The target was a lipocalin/cytosolic fatty-acid binding domain-containing protein from Cypriniformes.

Target sequence: MTLSLALLLWMFLGTQGFNTQHVIEPQPNFDLDKFAGEWYRIGLADESPLFAMFKNQLKASRGLLVPDANGNVNLTMWTLRPYGCSISVYSYEKTDVPGEFTYFSKRHKITKDITIVETNYTDYSLVLKYKNMNTEYTQVALYGRSSIQRPDLIEKFRSFALSLGFSEEAIVTPADIDPCPILEPRNTAEIREEKSSQSPNQSVFGTENLSKV

Starting nanobody binder, numbered sequentially along the chain: DVQLVESGGGSVQAGGSLRLSCAASGKGFSDYLMGWFRQAPGKEREGVAAGYAADGSTYYADSVKGRFTVSLDNAENTVYLQMNSLKPEDTALYYCAALKESPGDDIPSGELDYWGQGTQVTVSS

Modelled complex:
């Protein structure tokens, strides 16, 4: 029994893992001003062992993306913790490619590459996150302009994550909405003003771009 | 650098209990997410439980939720794993790890900075 040389080459090529075949381009003609504003993270795919401990506690979290004049952005995320709402601020630096950013955690000395893969600006975005040095971990996030999990968007996200090699077990579309930031029942404008006027040093946790003195 | 030393492993009958300890040396214990991981022969290492003392967060894999409890003692720089209702499938080498994930990070990187040498847990049927 002999396999043809062409068949052997095909089997060999198919087993090499074509990481170069996963070059992911950002949204064509990416427009940062249209992308800015409020997003809810309503889906996440992650293969890390740590994620296995989080996934069933994951909630759809609110985020606010605010560009500066130089094209860099701050992404603020709110997450409920046992001691209260936690605020995380991520400083994304632009690259030469619109829709691609980098984030450097000074505390962890880790650079993450972030690609806005696809967005229509008004409903959803798909965001790919991966490590700069090793690319050992990648994440795919689905963001919506609202917390509503539209079935067509969930399916688009799931299919995309699977195409990148994420397992079904690594893909989560949270059942619950994170209640943070918690609003007072009677006057949300006063609560929003006080929180929005906080200096970066007044966050509860996770403000990495502002923690170094 | 952080040094991590696990203890408390051993052999137990199914349904039994064990308590693992991980003593940490070095600075910044309260700044790390302290995690427990395990690896059974022929299997990938998997996350078991983790905790962060500064914000009270704890996390559990589905396979252990309700049976295992993670706790942290900042004064002793020690993380514990209380394991109850043990099953044969809990047999593994258990590792303590200190994770660079800040408790304020909403998307953990999964990057692990420091590992212990591990302590064996064997659960007989």
């Amino acid at each position: 029994m002999t396999l043809s040389l062409a068949l052997l080459l095909w089997m060999f090529l198919g087993t090499q893992g074509f990481n170069t075949q996963h070059v992911i381009e950002p949204q064509p003609n990416f427009d940062l001003d249209k992308f800015a504003g409020e997003w809810y993270r309503i889906g996440l795919a992650d293969e890390s062992p740590l994620f296995a401990m989080f996934k069933n506690q994951l909630k759809a979290s609110r985020g606010l993306l605010v560009p500066d004049a130089n094209g860099n952005v701050n992404l603020t995320m709110w997450t409920l913790r046992p001691y209260g709402c936690s605020i995380s601020v991520y400083s994304y630096e632009k690259t030469d490619v619109p829709g691609e950013f980098t984030y450097f955690s000074k505390r962890h000395k880790i650079t993450k590459d972030i690609t806005i893969v696809e967005t229509n600006y008004t409903d959803y975005s798909l965001v790919l996150k991966y490590k700069n040095m090793n690319t050992e971990y990648t994440q795919v996030a689905l963001y919506g302009r609202s917390s509503i999990q539209r079935p067509d968007l969930i399916e688009k996200f799931r299919s995309f994550a699977l195409s990148l090699g994420f397992s079904e077990e690594a893909i989560v579309t949270p059942a619950d909405i994170d209640p943070c930031p918690i609003l007072e029942p009677r006057n949300t404008a006063e609560i929003r003003e006080e929180k929005s006027s906080q200096s970066p040093n007044q966050s509860v946790f996770g403000t990495e771009n502002l923690s170094k003195v | 650098d952080v040094q991590l030393v696990e203890s408390g492993g051993g052999s137990v009958q199914a349904g039994g209990s064990l308590r693992l300890s991980c003593a940490a040396s070095g600075k910044g214990f309260s700044d790390y997410l302290m995690g427990w991981f395990r690896q059974a022969p022929g299997k990938e290492r998997e996350g078991v439980a983790a905790g962060y003392a500064a914000d009270g967060s704890t996390y559990y894999a589905d396979s252990v939720k309700g049976r295992f409890t993670v706790s942290l003692d900042n004064a002793e720089n020690t993380v514990y794993l209380q394991m109850n209702s043990l099953k044969p499938e809990d047999t593994a080498l258990y590792y303590c790890a200190a994770l660079k994930e800040s408790p304020g990070d909403d998307i953990p990187s999964g990057e692990l900075d420091y590992w212990g040498q591990g302590t064996q847990v064997t659960v007989s049927s």

All structures and effects on binding were computed, not measured, and reflect how a structure prediction model judged each interface.

The first design swapped the binder's Asp105 to Thr in CDR3, which was predicted to be helpful. Both residues made a backbone hydrogen bond to target Arg81, but aspartate also lay near target Glu208. Neutral threonine probably relieved that repulsion, and this design became the parent sequence.

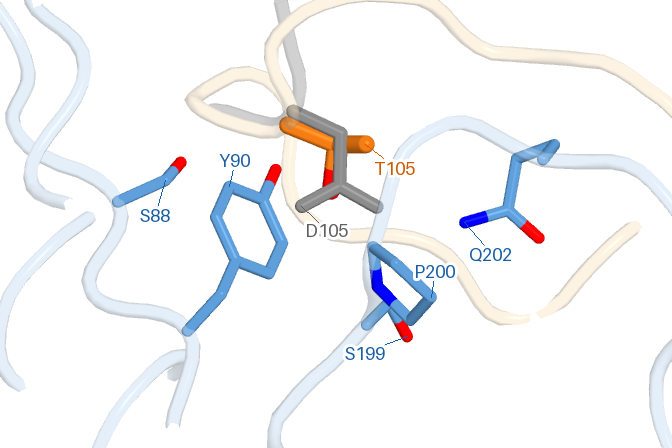
Asp105 to Thr near target Ser88 and Tyr90, with the old side chain gray, the new one orange and target residues blue. These views use one predicted model apiece and draw its polar contacts as dashes; a bond that most other predictions lack is treated as absent in the text.

Swapping Leu112 to Glu in CDR3 was predicted to be very damaging. Leucine had grazed target Leu50, whereas glutamate lay against target His108. The binder shifted and, despite gains elsewhere, CDR3 lost backbone hydrogen bonds to target Ser88 and Arg81. A charge here may have unsettled the loop.

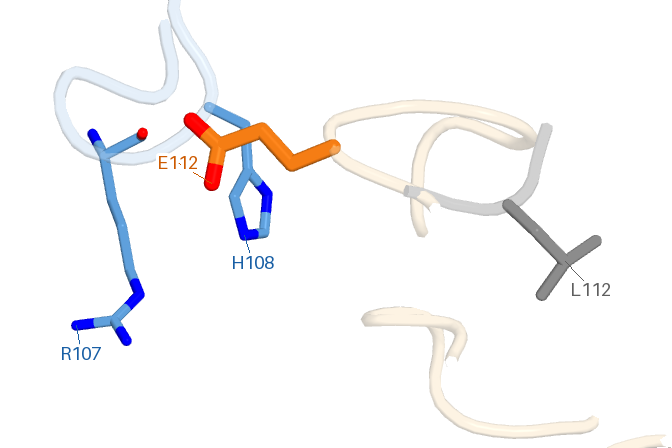
Leu112 to Glu, with target Arg107 and His108.

For Tyr52 to Glu in CDR2, paired with Leu112 to Met, the predicted effect was positive. Tyrosine had made no steady contact, but glutamate formed a salt bridge with target Arg81, as did binder Asp55 in the shifted pose. Methionine kept a nonpolar side chain lightly against target Leu50. Charge pairing was a plausible explanation, though neither swap was tested alone. Both entered the parent sequence.

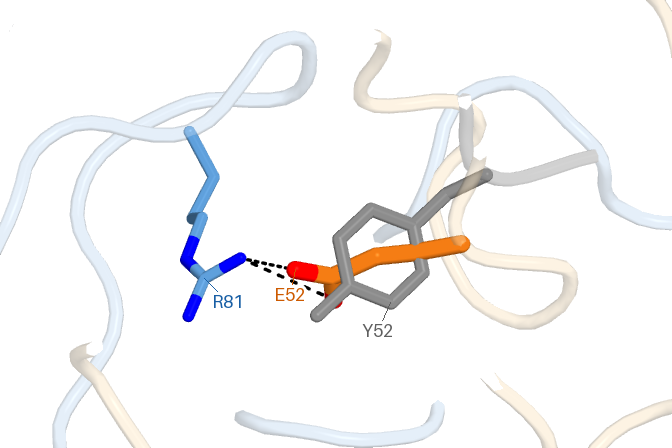
Tyr52 to Glu, with target Arg81.

Asp106 to Arg and Ile107 to Arg, together in CDR3, were predicted to be severely harmful. Aspartate had formed a salt bridge with target Arg41 and hydrogen bonds with Ser88 and Tyr90, while isoleucine had nestled against target Arg41, Leu44, Phe51 and Phe54. The design could not be placed reliably on the target. Positive charges probably suited neither Arg41 nor its hydrophobic neighbours.

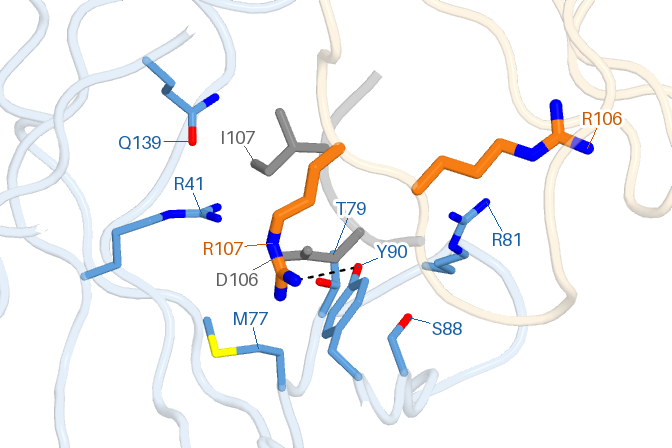
Asp106 to Arg and Ile107 to Arg, with target Arg41, Ser88 and Tyr90.

The next design combined Tyr59 to Gln in CDR2 with Lys100 to His in CDR3, and the predicted effect was strongly negative. Tyrosine had covered Met53, Phe54 and Gln57 on a target helix, and glutamine no longer reached Met53. Histidine, like lysine, only brushed target Arg107. Losing the aromatic ring seemed the likelier cause, but the swaps were not separated.

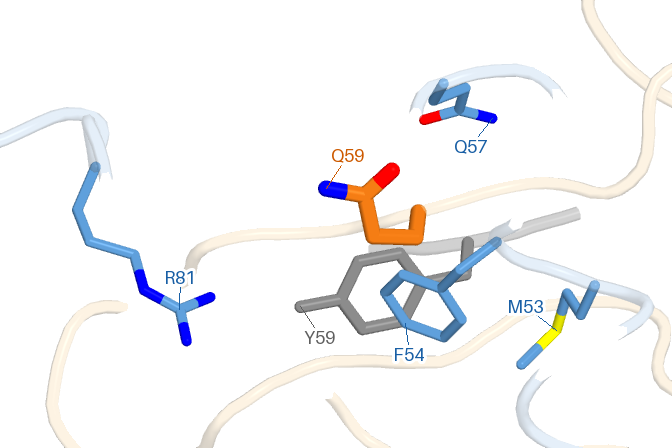
Tyr59 to Gln, with target Met53, Phe54 and Gln57.

Leu33 to Phe, in CDR1, was predicted to be harmful. Both side chains rested on target Leu50, but the pose moved, and binder Gly104 and Asp106 lost their backbone hydrogen bonds to target Ser88. The bulkier ring may have pushed CDR3 out of position.

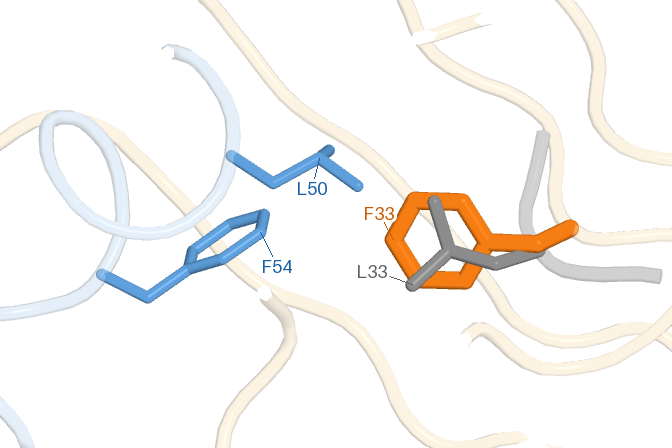
Leu33 to Phe, with target Leu50 and Phe54.

A design carrying Ala53 to Ser in CDR2 and Ser109 to Pro in CDR3 had a negative predicted effect. Binder position 53 made no steady contact in either form. Ser109, however, had hydrogen-bonded to Asp46 and Ser48 in a target loop, while proline merely skimmed target Lys112 and Tyr137. Proline has neither a hydroxyl nor a backbone NH to donate, which could explain the decline.

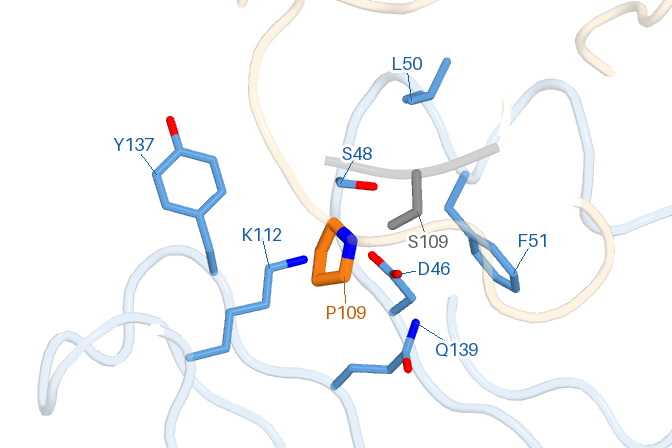
Ser109 to Pro, with target Asp46, Ser48, Lys112 and Tyr137.

Gly104 to Asp with Asp106 to Val, both in CDR3, was predicted to be damaging. Glycine's backbone hydrogen bond to target Ser88 gave way to faint contact with Ser88 and Tyr90. Valine held no steady contact, forfeiting the salt bridge to target Arg41 and the surrounding hydrogen bonds. An acid moved along the loop apparently could not replace the original.

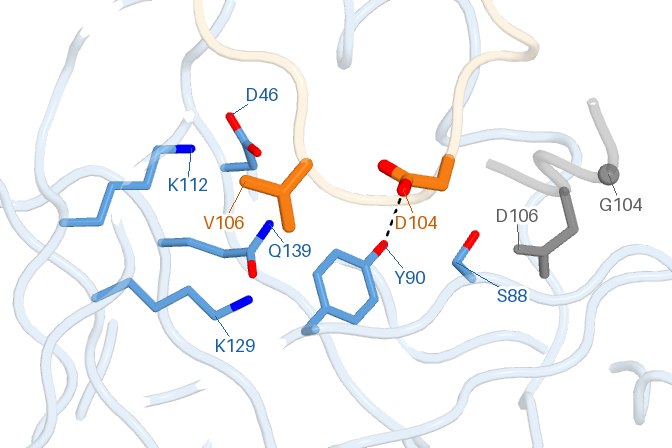
Gly104 to Asp and Asp106 to Val, with target Ser88 and Tyr90.

Within CDR2, swapping Glu52 to Asp and Gly56 to Pro was predicted to be highly damaging. The shorter acid lost the salt bridge to target Arg81. Proline gained contact with target Pro82 where glycine had none, but binder Tyr59 slipped off target Met53. Reduced reach, a stiffer loop or both may have been responsible.

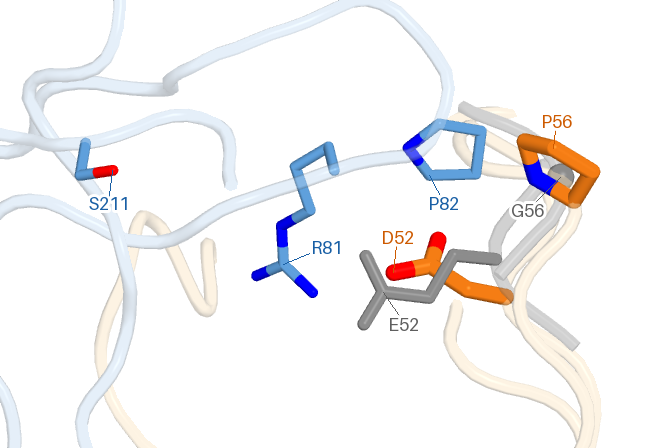
Glu52 to Asp and Gly56 to Pro, with target Arg81 and Pro82.

The predicted effect of Asp106 to Ile plus Tyr114 to His, in CDR3, was negative. Isoleucine kept only a glancing contact with target Tyr90, and binder position 114 had no steady partner before or after. As with valine, a hydrocarbon side chain could not reproduce aspartate's polar bonds, which probably mattered more than the histidine.

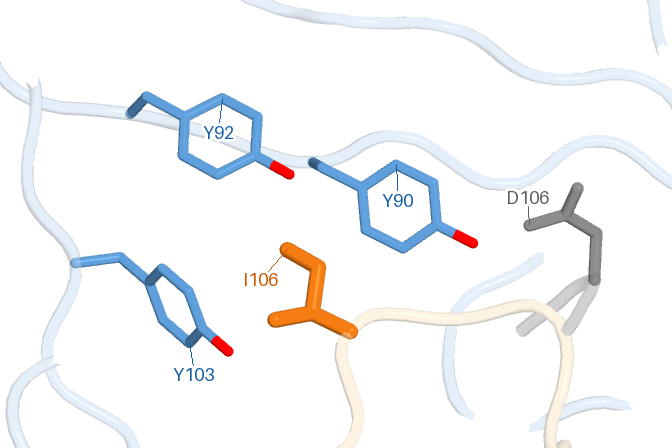
Asp106 to Ile, with target Tyr90, Tyr92 and Tyr103.

Ala54 to Leu in CDR2 was predicted to be harmless, though no improvement. Alanine had scarcely reached target Asn209 and leucine found no steady partner, suggesting that this position contributed little. The parent sequence stayed as it was.

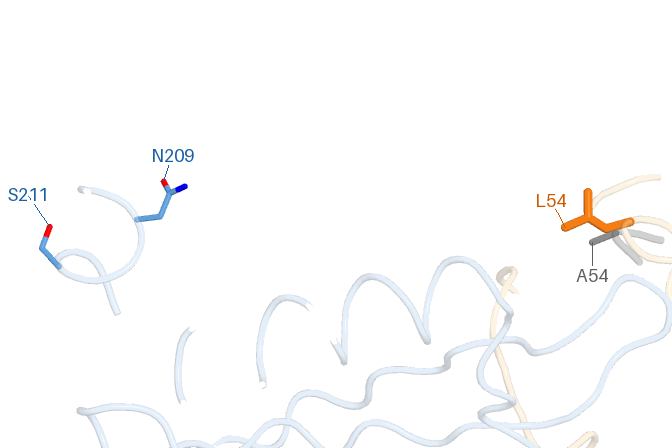
Ala54 to Leu, with target Asn209 and Ser211.

Pairing Asp106 to Arg with Asp113 to Ile in CDR3 was predicted to be very harmful. Binder Asp113 had only brushed target His108, whereas Asp106 had been closely engaged with the target's strands. Again no dependable pose emerged. Both designs with Arg106 behaved this way, consistent with repulsion from target Arg41, although each carried another swap.

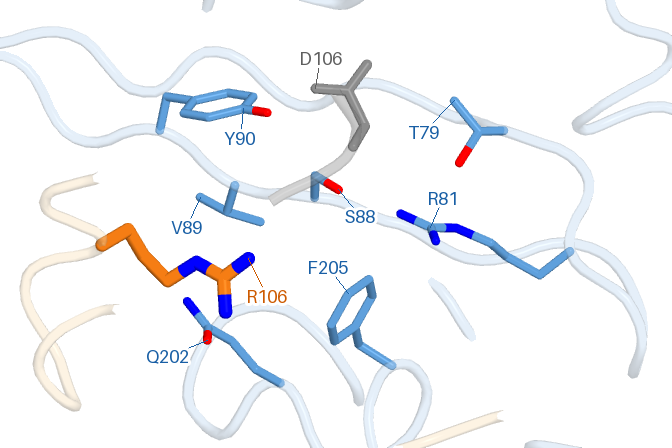
Asp106 to Arg, overlaid on the parent's pose, with target Arg81, Ser88 and Tyr90.

Gly56 to Asp in CDR2, alongside Glu101 to Ser in CDR3, was predicted to be advantageous. Where glycine had no steady contact, aspartate lay against target Tyr83 and hydrogen-bonded to it. Serine lightly touched target Arg107, which glutamate had not steadily done. The Tyr83 contact may have supplied the benefit, which came even though binder Glu52 lost its salt bridge to target Arg81. This design became the parent sequence.

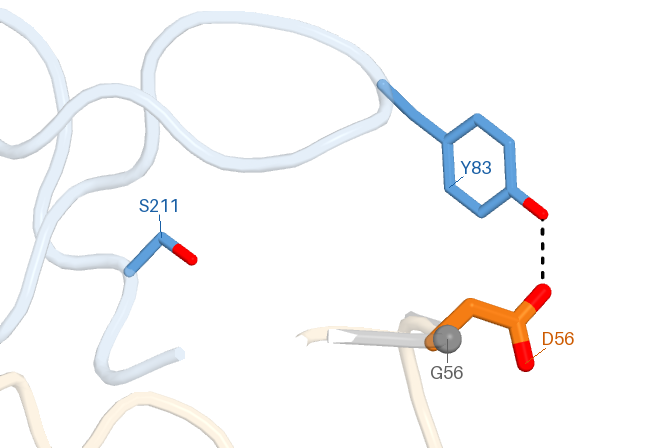
Gly56 to Asp, with target Tyr83 and Ser211.

For Ser57 to Ile in CDR2 with Leu99 to Ala in CDR3, the predicted effect was sharply negative. Isoleucine leaned on target Arg81 but could not keep serine's hydrogen bond to it, and alanine lost leucine's contact with target His108. Binder Asp56 also let go of target Tyr83. Either swap could have contributed.

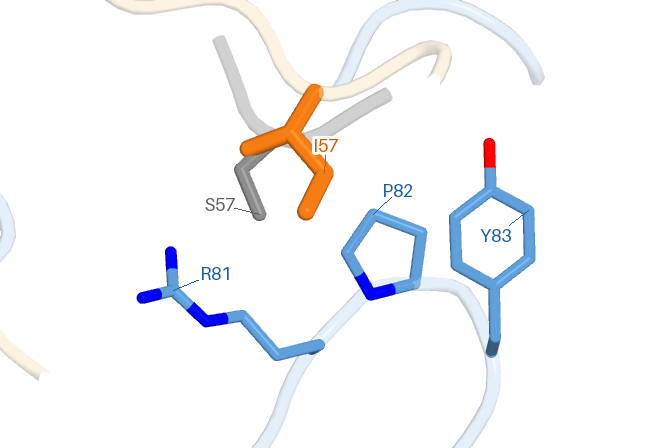
Ser57 to Ile, with target Arg81, Pro82 and Tyr83.

On its own, Asp55 to Gly in CDR2 was predicted to be severely damaging. The salt bridge to target Arg81 disappeared, and neighbouring binder Asp56 lost target Tyr83. This suggested that Asp55 both paired with the arginine and helped hold CDR2 in place.

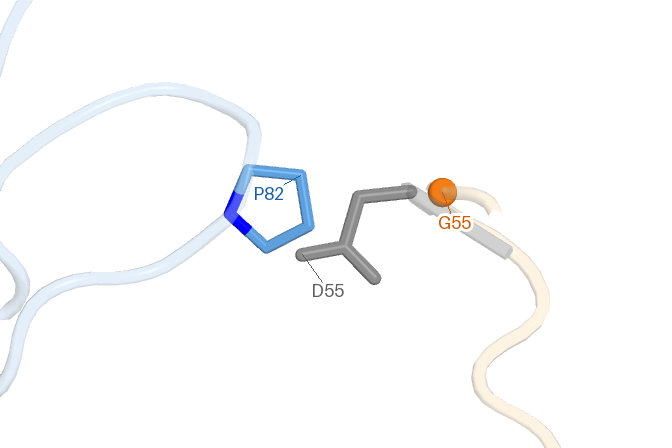
Asp55 to Gly, with target Pro82.

Leu99 to Ala, combined with a reversion of Ser101 to Glu, was predicted to be very harmful. Alanine traded leucine's contact with target His108 for a slight touch on Arg107. Glutamate made a backbone hydrogen bond to that arginine, which serine had only grazed, but binder Ser109 lost its bond to target Ser48. Since an earlier parent sequence had carried Glu101, the shortened side chain at 99 was the likelier cause.

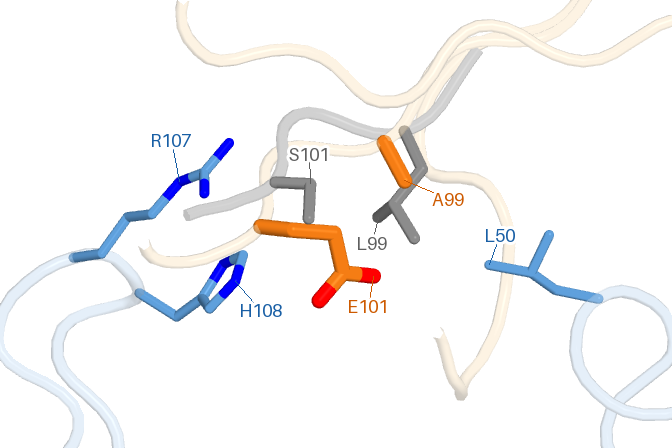
Leu99 to Ala and Ser101 to Glu, with target Leu50, Arg107 and His108.

Swapping Ile107 to Thr and Gly110 to Asn in CDR3 had a strongly negative predicted effect. Threonine left isoleucine's site among target Arg41, Leu44, Phe51 and Phe54, and only grazed Tyr90 and Phe205. Asparagine bonded to target Lys112 in place of glycine's backbone bond to Ser48. Both changes may have loosened the loop's hold.

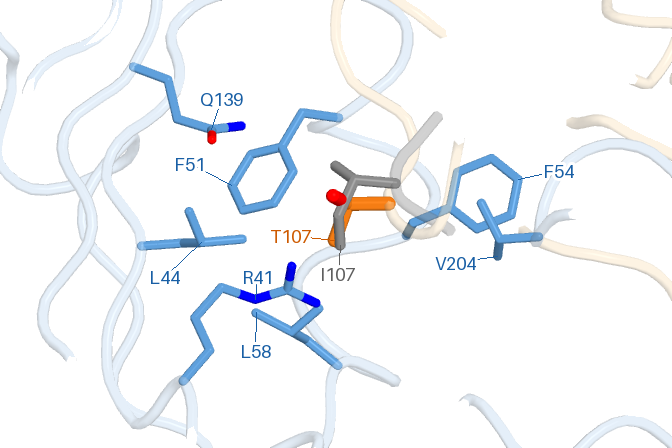
Ile107 to Thr, with target Arg41, Leu44, Phe51 and Phe54.

The best design overall carried Tyr52 to Glu, Gly56 to Asp, Glu101 to Ser, Asp105 to Thr and Leu112 to Met. It was predicted to be far better than the starting nanobody, with a confidently modelled interface.

Final sequence: DVQLVESGGGSVQAGGSLRLSCAASGKGFSDYLMGWFRQAPGKEREGVAAGEAADDSTYYADSVKGRFTVSLDNAENTVYLQMNSLKPEDTALYYCAALKSSPGTDIPSGEMDYWGQGTQVTVSS

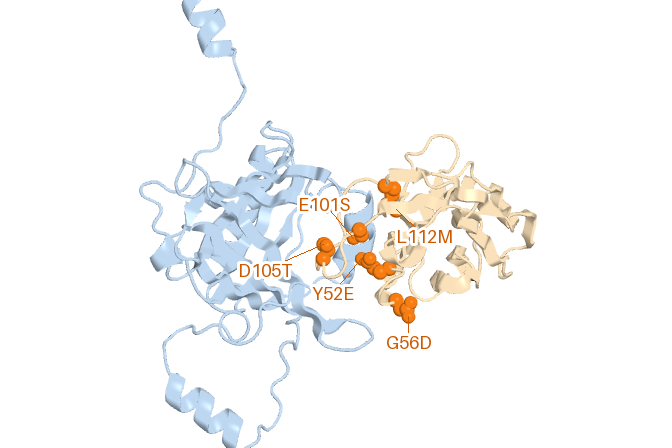
The final complex, with the target pale blue, the binder pale orange and side chains that differ from the start as orange spheres.

The predictions favored a CDR3 with aspartate at 106 facing target Arg41, Ser88 and Tyr90, and hydrophobic isoleucine at 107 against target Leu44, Phe51 and Phe54. Around these, they favored glycine at 104 and 110, neutral threonine at 105, serine at 109 for target Asp46 and Ser48, and leucine at 99 for target His108. In CDR2, they favored Asp55 and Ser57 bonding to target Arg81, with Asp56 reaching target Tyr83. The target's helical surface at Leu50, Met53 and Phe54 was best matched by binder Leu33 and aromatic Tyr59.

Single swaps argued against removing the acid at binder position 55, enlarging 33 or placing an acid at 112. Paired swaps argued, less directly, against basic or hydrophobic residues at 106, polar or charged residues at 107, alanine at 99 and proline at 56 or 109.